Nanobody mutations against a FeoA-like protein

The target is the ferrous iron transporter FeoA-like domain-containing protein from a Micrarchaeota archaeon.

Target sequence: MAKVSLRALNERESGIVVKIDAEPQLRRHLTEMGFDPGSIITVINKGMAGLMVVQIKGCCRVAVSREMAGQIYVDKLEEEFRPGPCGHRRGRRGMGRRHRWW

Starting nanobody, numbered sequentially along the chain: QVQLVESGGGSVQAGGSLRLSCAASGYTDSIRFMAWFRQAPGKGDERVAVIDVSTGSTNYADSVKGRFTISQDNAKNTVYLQMNSLKPEDTALYYCASFESGYYGVFGVNWGQGTQVTVSS

The predicted pose of the binder on its target:
Amino acid sequence: MAKVSLRALNERESGIVVKIDAEPQLRRHLTEMGFDPGSIITVINKGMAGLMVVQIKGCCRVAVSREMAGQIYVDKLEEEFRPGPCGHRRGRRGMGRRHRWW
Amino acid sequence: QVQLVESGGGSVQAGGSLRLSCAASGYTDSIRFMAWFRQAPGKGDERVAVIDVSTGSTNYADSVKGRFTISQDNAKNTVYLQMNSLKPEDTALYYCASFESGYYGVFGVNWGQGTQVTVSS
């Protein structure tokens, strides 16, 4: 299966992280934010002025620059997901977002 | 950490207006952008409007240009979305998001719970 960069994914497309092709310090930071290999990443929005908003592992959201997204490689999944803002409508399945800064 | 609380949603008839508010609290000093998104049934998350809180620069989705206006309080802890000339297709859950400046072009993103806007014909 051909690997693609996260930058190449369109909105509602997902991929499984394979590798991060970046400097060691940056790679550690991205891993701590949830871009570790095996994580499922879904593109939420690409309309933020050079940023991509993505959802990681089904609940955490971060924004990355288009340049940075080009350094994260994924195995693209064939089906689109509808990740939504953590839960349904107002009822947010009894849960908020996971915060990674703890 | 930043907490966001939206308010101002409701039901209106087509042609009406609503004003949404998003109050930010917590560690707000690092917020670079505030944005409004909406999610309609069967559609993805659309970025409706964004403001750079340091410069005041704004950007809008084509579908709302000329009808919606994002603005901020001078204290920069609250942003608003003035929605005029509302159409049924504007019906959605509206939620705000804050984008905290991070290292290496990565932003932490916080989301509010959202406020429902329903526009009837």
């Amino acid at each position: 299966m051909a690997k693609v960069s996260l930058r190449a994914l369109n909105e509602r497309e997902s991929g499984i992280v394979v590798k991060i092709d970046a400097e060691p310090q940056l790679r550690r930071h991205l891993t701590e934010m949830g871009f570790d290999p095996g994580s499922i990443i879904t593109v939420i929005n690409k309309g933020m002025a050079g940023l991509m908003v993505v959802q990681i592992k089904g609940c955490c959201r971060v924004a990355v620059s288009r340049e940075m997204a080009g350094q994260i490689y994924v195995d693209k999944l064939e089906e689109e997901f509808r990740p939504g803002p953590c839960g349904h409508r107002r009822g947010r399945r009894g849960m908020g977002r996971r915060h990674r800064w703890w | 950490q930043v907490q966001l609380v939206e308010s101002g949603g409701g039901s209106v008839q087509a042609g009406g207006s609503l004003r949404l508010s998003c109050a930010a609290s917590g560690y707000t000093d690092s917020i670079r952008f505030m944005a409004w998104f909406r999610q309609a049934p069967g559609k993805g998350d659309e970025r409706v409007a964004v403001i750079d809180v340091s410069t005041g620069s704004t950007n809008y989705a084509d579908s709302v240009k000329g009808r919606f206006t994002i603005s901020q309080d001078n204290a920069k802890n609250t942003v608003y979305l003035q929605m005029n000339s509302l159409k049924p297709e504007d019906t959605a859950l509206y939620y705000c998001a804050s984008f905290e400046s991070g290292y290496y072009g990565v932003f932490g993103v916080n989301w509010g719970q959202g406020t429902q806007v329903t526009v009837s014909s």

All structures and binding outcomes here are computed predictions, not experimental measurements.

Variant 1 carries Y103H in the binder's CDR3 loop, where Y103 only grazes target H29. Does the mutation reduce the binder's predicted hold on the target?

Prediction: No, the hold is about the same. H103 also just grazes H29, so probably little depends on which ring is there in this pose. The starting design remains the parent, the running best on which each variant is built and against which it is judged.

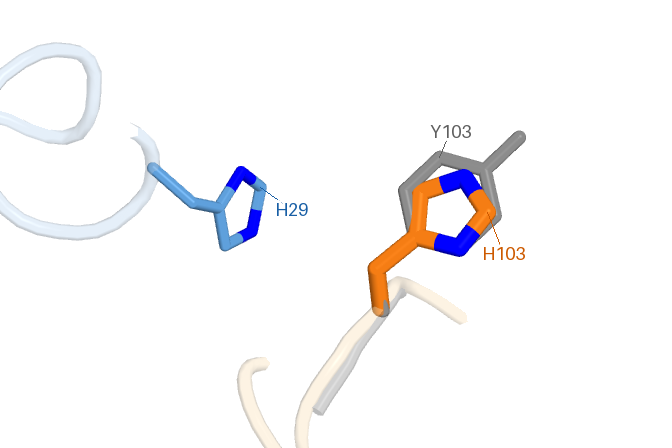
Y103H near target H29, with the old side chain gray, the new one orange and target residues blue. In every panel, a dashed line is a polar contact in that particular model; the text goes by what most predictions agree on, which may be fewer bonds.

Variant 2 carries F33T in CDR1, where F33 rests against target M48. Does this make the modelled association less stable?

Prediction: Yes, it becomes less stable. No reliable pose emerges, but threonine may be too small and polar to cover the methionine as the ring does.

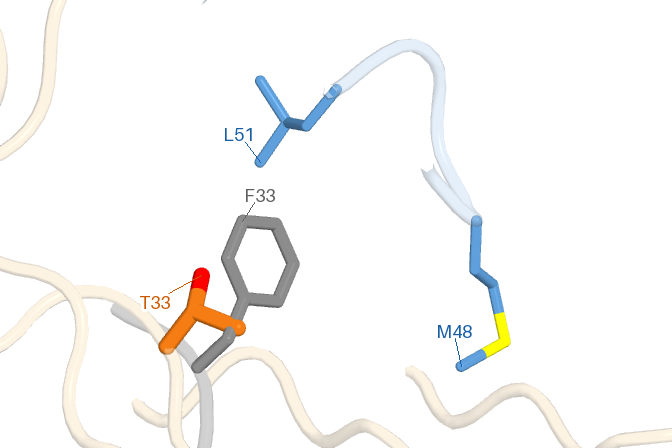
F33T with target M48 and L51.

Variant 3 carries Y104P in CDR3. Y104 hydrogen-bonds to Q25 and leans on L26, both in a target helix. Is predicted binding gained or reduced?

Prediction: Gained, by a large margin, and this variant becomes the parent. P104 only brushes target M68, but the pose shifts and binder Y103 now lies against target L26 and M68. Binder D45 loses its salt bridge to target R61. Proline restricts the backbone, so it may help by shaping the loop to seat its neighbor.

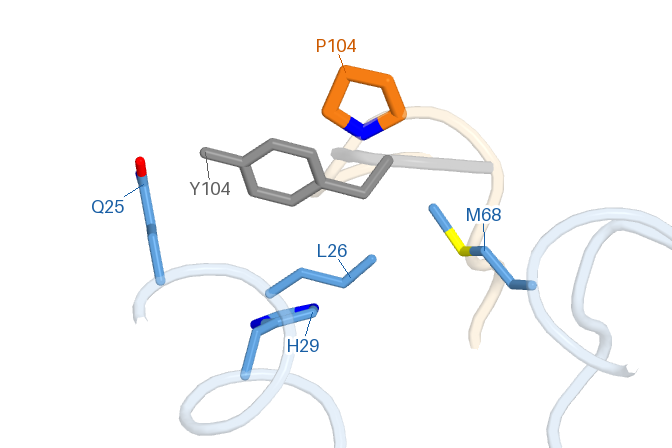
Y104P with target Q25, L26, H29 and M68.

Variant 4 combines F99L, Y103H and F107V in CDR3. F99 contacts target M48, V53 and A63; Y103 meets target Q25, L26, H29 and M68; F107 covers target L51 and A63 and makes a backbone hydrogen bond with A63. Do these mutations loosen the predicted hold?

Prediction: Yes, greatly. The binder cannot be placed with confidence. Losing broad aromatic surfaces is a plausible cause, though the three effects cannot be separated here.

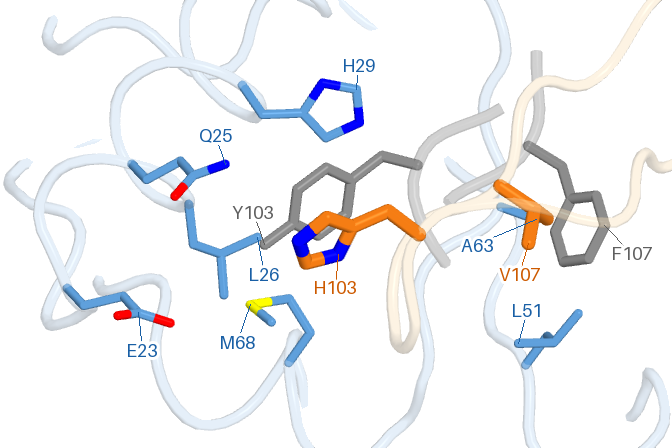
F107V and Y103H with target residues including L26, H29, L51 and A63.

Variant 5 combines P104Y, G105Y and V109M in CDR3. P104 skims target M68, and G105 makes a backbone hydrogen bond with target S65. V109 makes one with target R61 while contacting R61, V62 and A63. Is the modelled association destabilized?

Prediction: Yes, severely, and no dependable pose is found. Removing the proline or crowding the backbone pairing could each contribute.

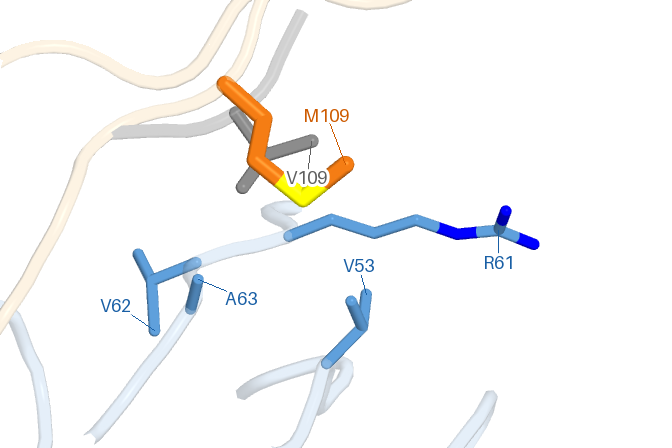
V109M with target V53, R61, V62 and A63.

Variant 6 carries F107E, replacing the ring that lies over target strand residues L51 and A63. Does predicted binding rise or fall?

Prediction: It falls sharply, leaving the pose uncertain. A carboxylate would probably give up water on this nonpolar patch without finding a partner.

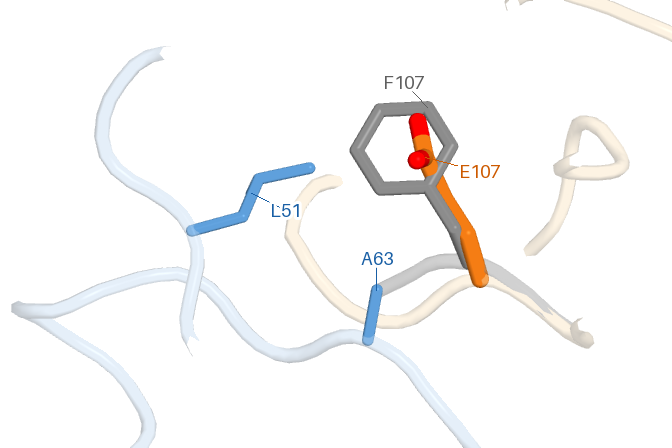
F107E with target L51 and A63.

Variant 7 carries P104G, at the proline that lightly touches target M68. Does it weaken the predicted hold?

Prediction: Yes, by a lot. G104 grazes target L26 and M68 in a shifted pose. Binder Y103 gains a backbone hydrogen bond to target H29 but comes away from M68. Removing the original tyrosine's bulk thus seems insufficient, and proline's rigidity is the likelier benefit.

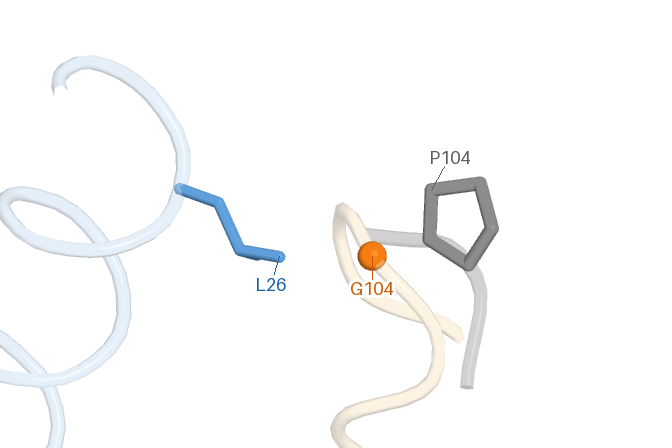
P104G with target L26.

Variant 8 carries V106Q in CDR3, where V106 sits among target H29, M33, V64 and M68. Does the modelled complex become less stable?

Prediction: Yes, stability drops. The pose moves, and Q106 hydrogen-bonds to H29 and contacts H29 and M33, but no longer V64 or M68. The polar bond apparently fails to repay the lost hydrophobic packing.

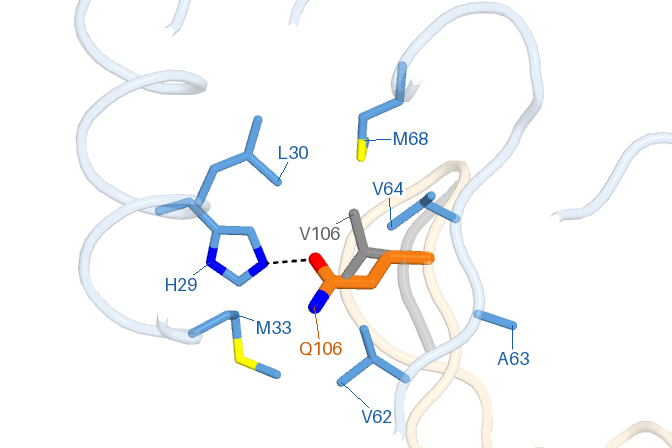
V106Q with target residues including H29, M33, V64 and M68.

Variant 9 carries V106L, changing the same valine amid target H29, M33, V64 and M68. Is predicted binding gained or reduced?

Prediction: Gained, and this variant becomes the parent. In an adjusted pose, L106 keeps H29, M33 and M68 and trades V64 for target L30. The longer nonpolar side chain probably fits more snugly against the helix.

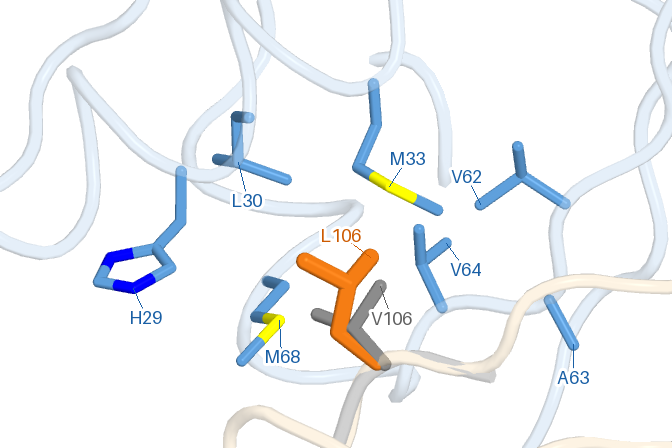
V106L with target residues including H29, L30, M33 and M68.

Variant 10 carries V109W. V109 lies along target strand residues R61, V62 and A63, with its backbone bonded to that of R61. Is the predicted hold reduced?

Prediction: Yes, drastically. There is no trustworthy pose to inspect, but tryptophan may be too bulky where the two backbones run so close.

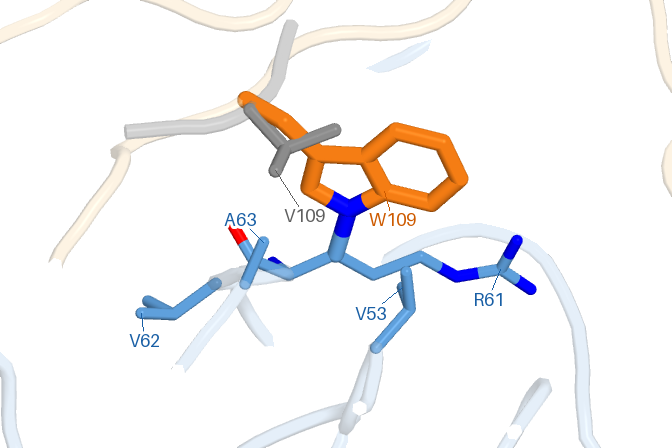
V109W with target V53, R61, V62 and A63.

Variant 11 carries G105I, at the glycine whose backbone bonds to target S65. Does this make the modelled association less stable?

Prediction: Yes, much less stable. I105 keeps the bond and reaches target L26 and M68, while binder Y103 and L106 both lose M68. The branched side chain seems to displace more useful contacts than it supplies.

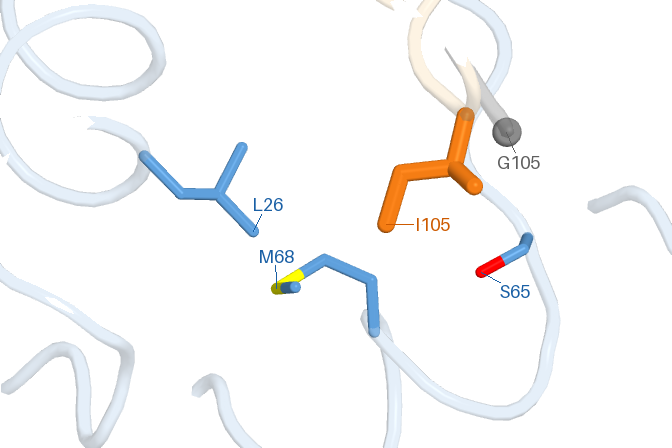
G105I with target L26, S65 and M68.

Variant 12 combines Y103F, G105H and L106M. Y103 contacts target Q25, L26, H29 and M68, G105 bonds to target S65, and L106 nestles among target H29, L30, M33 and M68. Is binding expected to improve or decline?

Prediction: It declines steeply, and the pose changes. F103 retains only L26 and H29, H105 keeps the bond and presses against S65, and M106 adds target V62 and V64. Bulk at 105 may again be costly, but no mutation can be singled out.

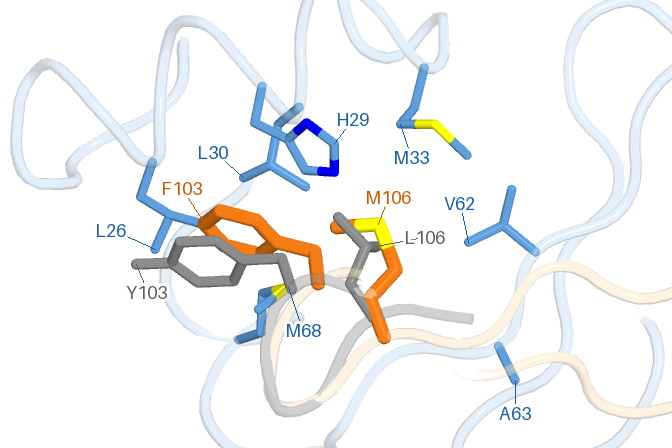
L106M and Y103F with target residues including L26, H29, M33 and M68.

Variant 13 carries F107S. F107 covers target L51 and A63 and pairs with the A63 backbone. Does the predicted hold weaken?

Prediction: Yes, it weakens. S107 preserves the backbone bond in a shifted pose but loses the packing, which suggests that the ring itself contributes.

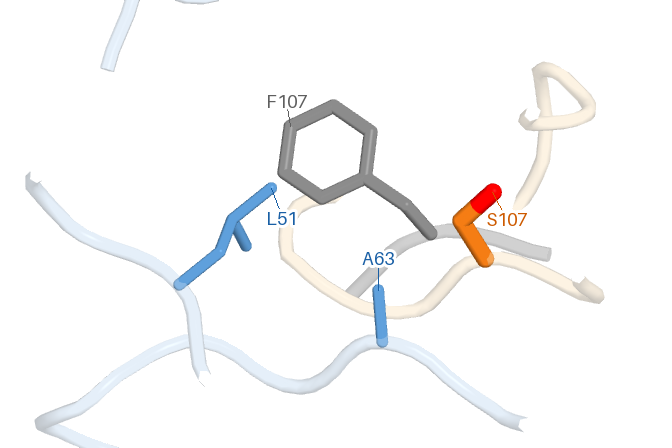
F107S with target L51 and A63.

Variant 14 carries F107V alone, again replacing the ring over target L51 and A63. Does the modelled association lose stability?

Prediction: Yes, a great deal, and no convincing pose results. Hydrophobicity alone appears insufficient here. The contacts do not explain why valine fares worse than serine.

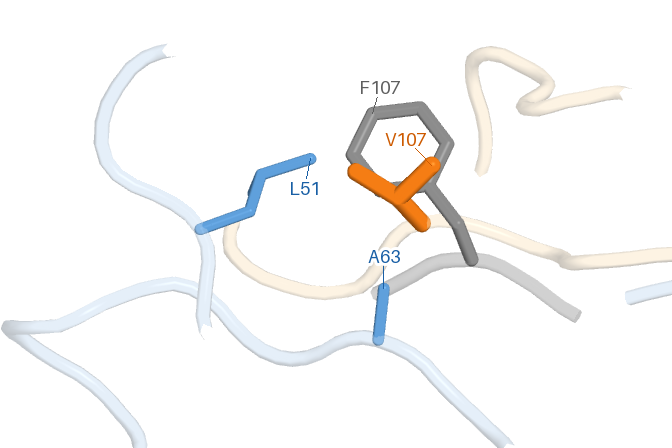
F107V with target L51 and A63.

Variant 15 carries F99I, where F99 spans target loop residue M48 and strand residues V53 and A63. Is predicted binding gained or reduced?

Prediction: Greatly reduced. I99 reaches only M48, and the pose shifts. In the binder framework, F37 gains contact with target M48 and W111 with target V53, while Y95 loses a hydrogen bond to target R61. Isoleucine probably lacks the reach to bridge loop and strands.

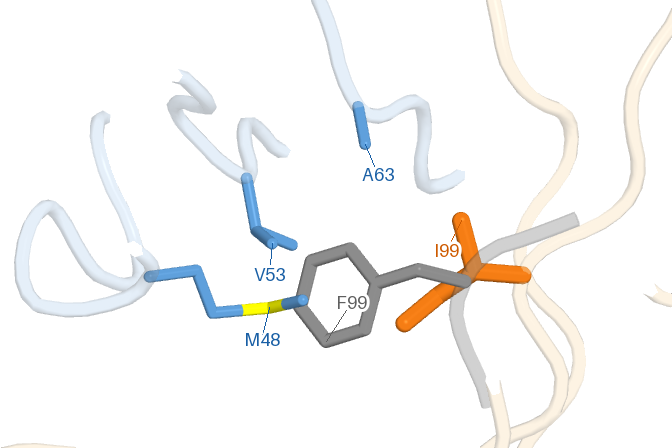
F99I with target M48, V53 and A63.

Variant 16 combines P104Y, L106V and G108P in CDR3. P104 brushes target M68, L106 contacts target H29, L30, M33 and M68, and G108 skims target M33 and R61. Do these mutations reduce the predicted hold?

Prediction: Yes, severely. In an altered pose, Y104 hydrogen-bonds to target Q25 and meets L26 and H29, while binder Y103 loses Q25, L26 and M68. V106 touches target L30, M33 and V64, and P108 makes no lasting contact. Undoing two earlier gains probably contributes, so the effect of P108 itself is unknown.

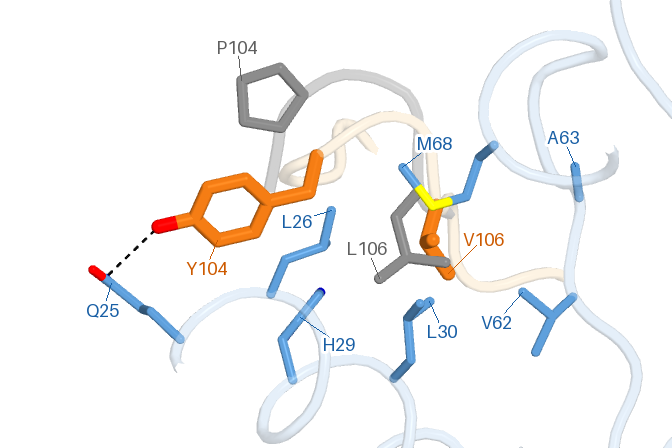
L106V and P104Y with target residues including Q25, L26, H29 and L30.

Variant 17 carries G105S, at the glycine paired with the backbone of target S65. Is the modelled association less stable?

Prediction: No, stability is about the same, and the parent keeps glycine. The pose shifts but the bond persists. Serine is presumably small enough to avoid the crowding seen with isoleucine.

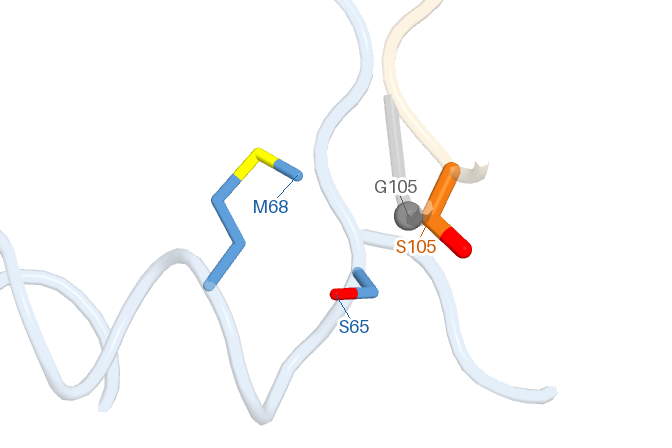
G105S with target S65 and M68.

Variant 18 combines S54R in CDR2 with G102V and G108R in CDR3. S54 and G102 have no consistent target contact, and G108 grazes target M33 and R61. Does predicted binding rise or fall?

Prediction: It rises, and this variant becomes the parent. V102 and R108 both settle against M33, R54 makes no lasting contact, and binder Y103 loses target M68. Fuller coverage of M33 may explain the gain, though none of the three mutations is tested alone.

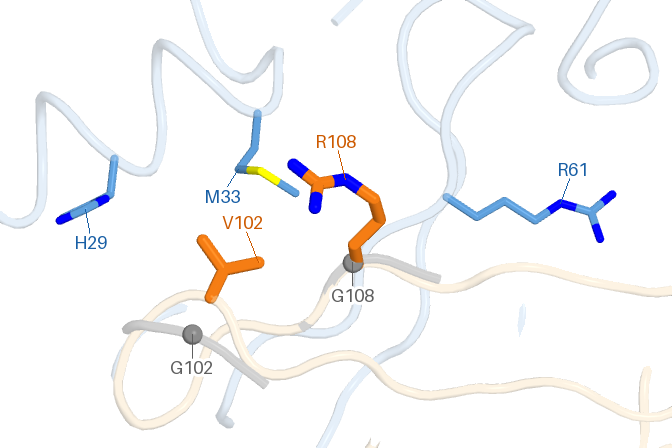
G108R and G102V with target H29, M33 and R61.

Variant 19 carries F107Y, adding a hydroxyl to the ring over target L51 and A63. Does it loosen the predicted hold?

Prediction: No, the hold is essentially unaffected, and the parent keeps phenylalanine. Y107 maintains both contacts and the backbone bond to A63, consistent with a preference for an aromatic ring.

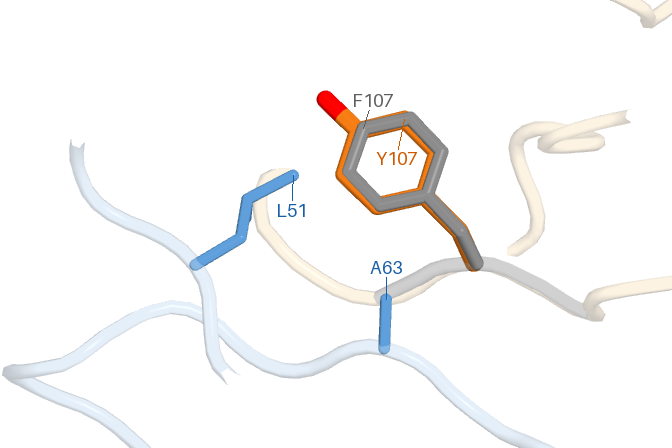
F107Y with target L51 and A63.

The best design overall is variant 18, carrying S54R, G102V, Y104P, V106L and G108R. It is predicted to bind far better than the starting nanobody, and its interface is modelled with confidence.

Final sequence: QVQLVESGGGSVQAGGSLRLSCAASGYTDSIRFMAWFRQAPGKGDERVAVIDVRTGSTNYADSVKGRFTISQDNAKNTVYLQMNSLKPEDTALYYCASFESVYPGLFRVNWGQGTQVTVSS

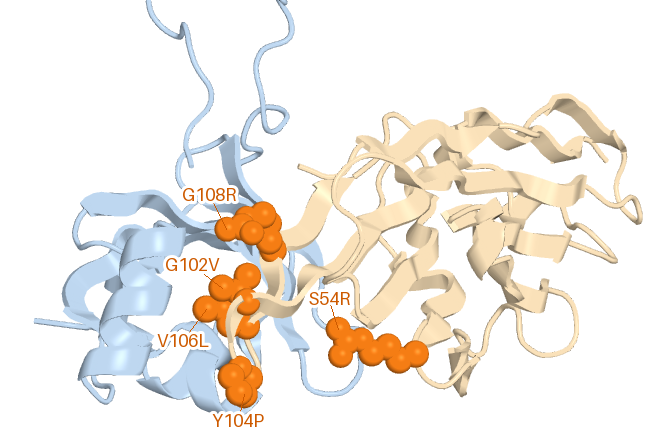
The whole final complex, with the target pale blue, the binder pale orange and side chains that differ from the start as orange spheres.

Against this target, the predictions favor a CDR3 whose backbone hydrogen-bonds through positions 105, 107 and 109 to target S65, A63 and R61. Around that pairing they favor phenylalanine at binder position 99, glycine or serine at 105, phenylalanine or tyrosine at 107, and a compact valine at 109. Outside CDR3, they favor keeping binder F33, while binder F37, D45, R47 and V50 meet the target's I44 to M48 stretch and W111 rests on target R61.

Toward the target helices, they favor proline at 104, apparently to position Y103, and leucine at 106 against target H29, L30, M33 and M68. Binder V102 and R108 beside target M33 are supported only as a set with R54. The predictions argue against glycine or tyrosine at 104, a polar glutamine at 106, bulky side chains at 105 or 109, and removing the rings at 33, 99 or 107.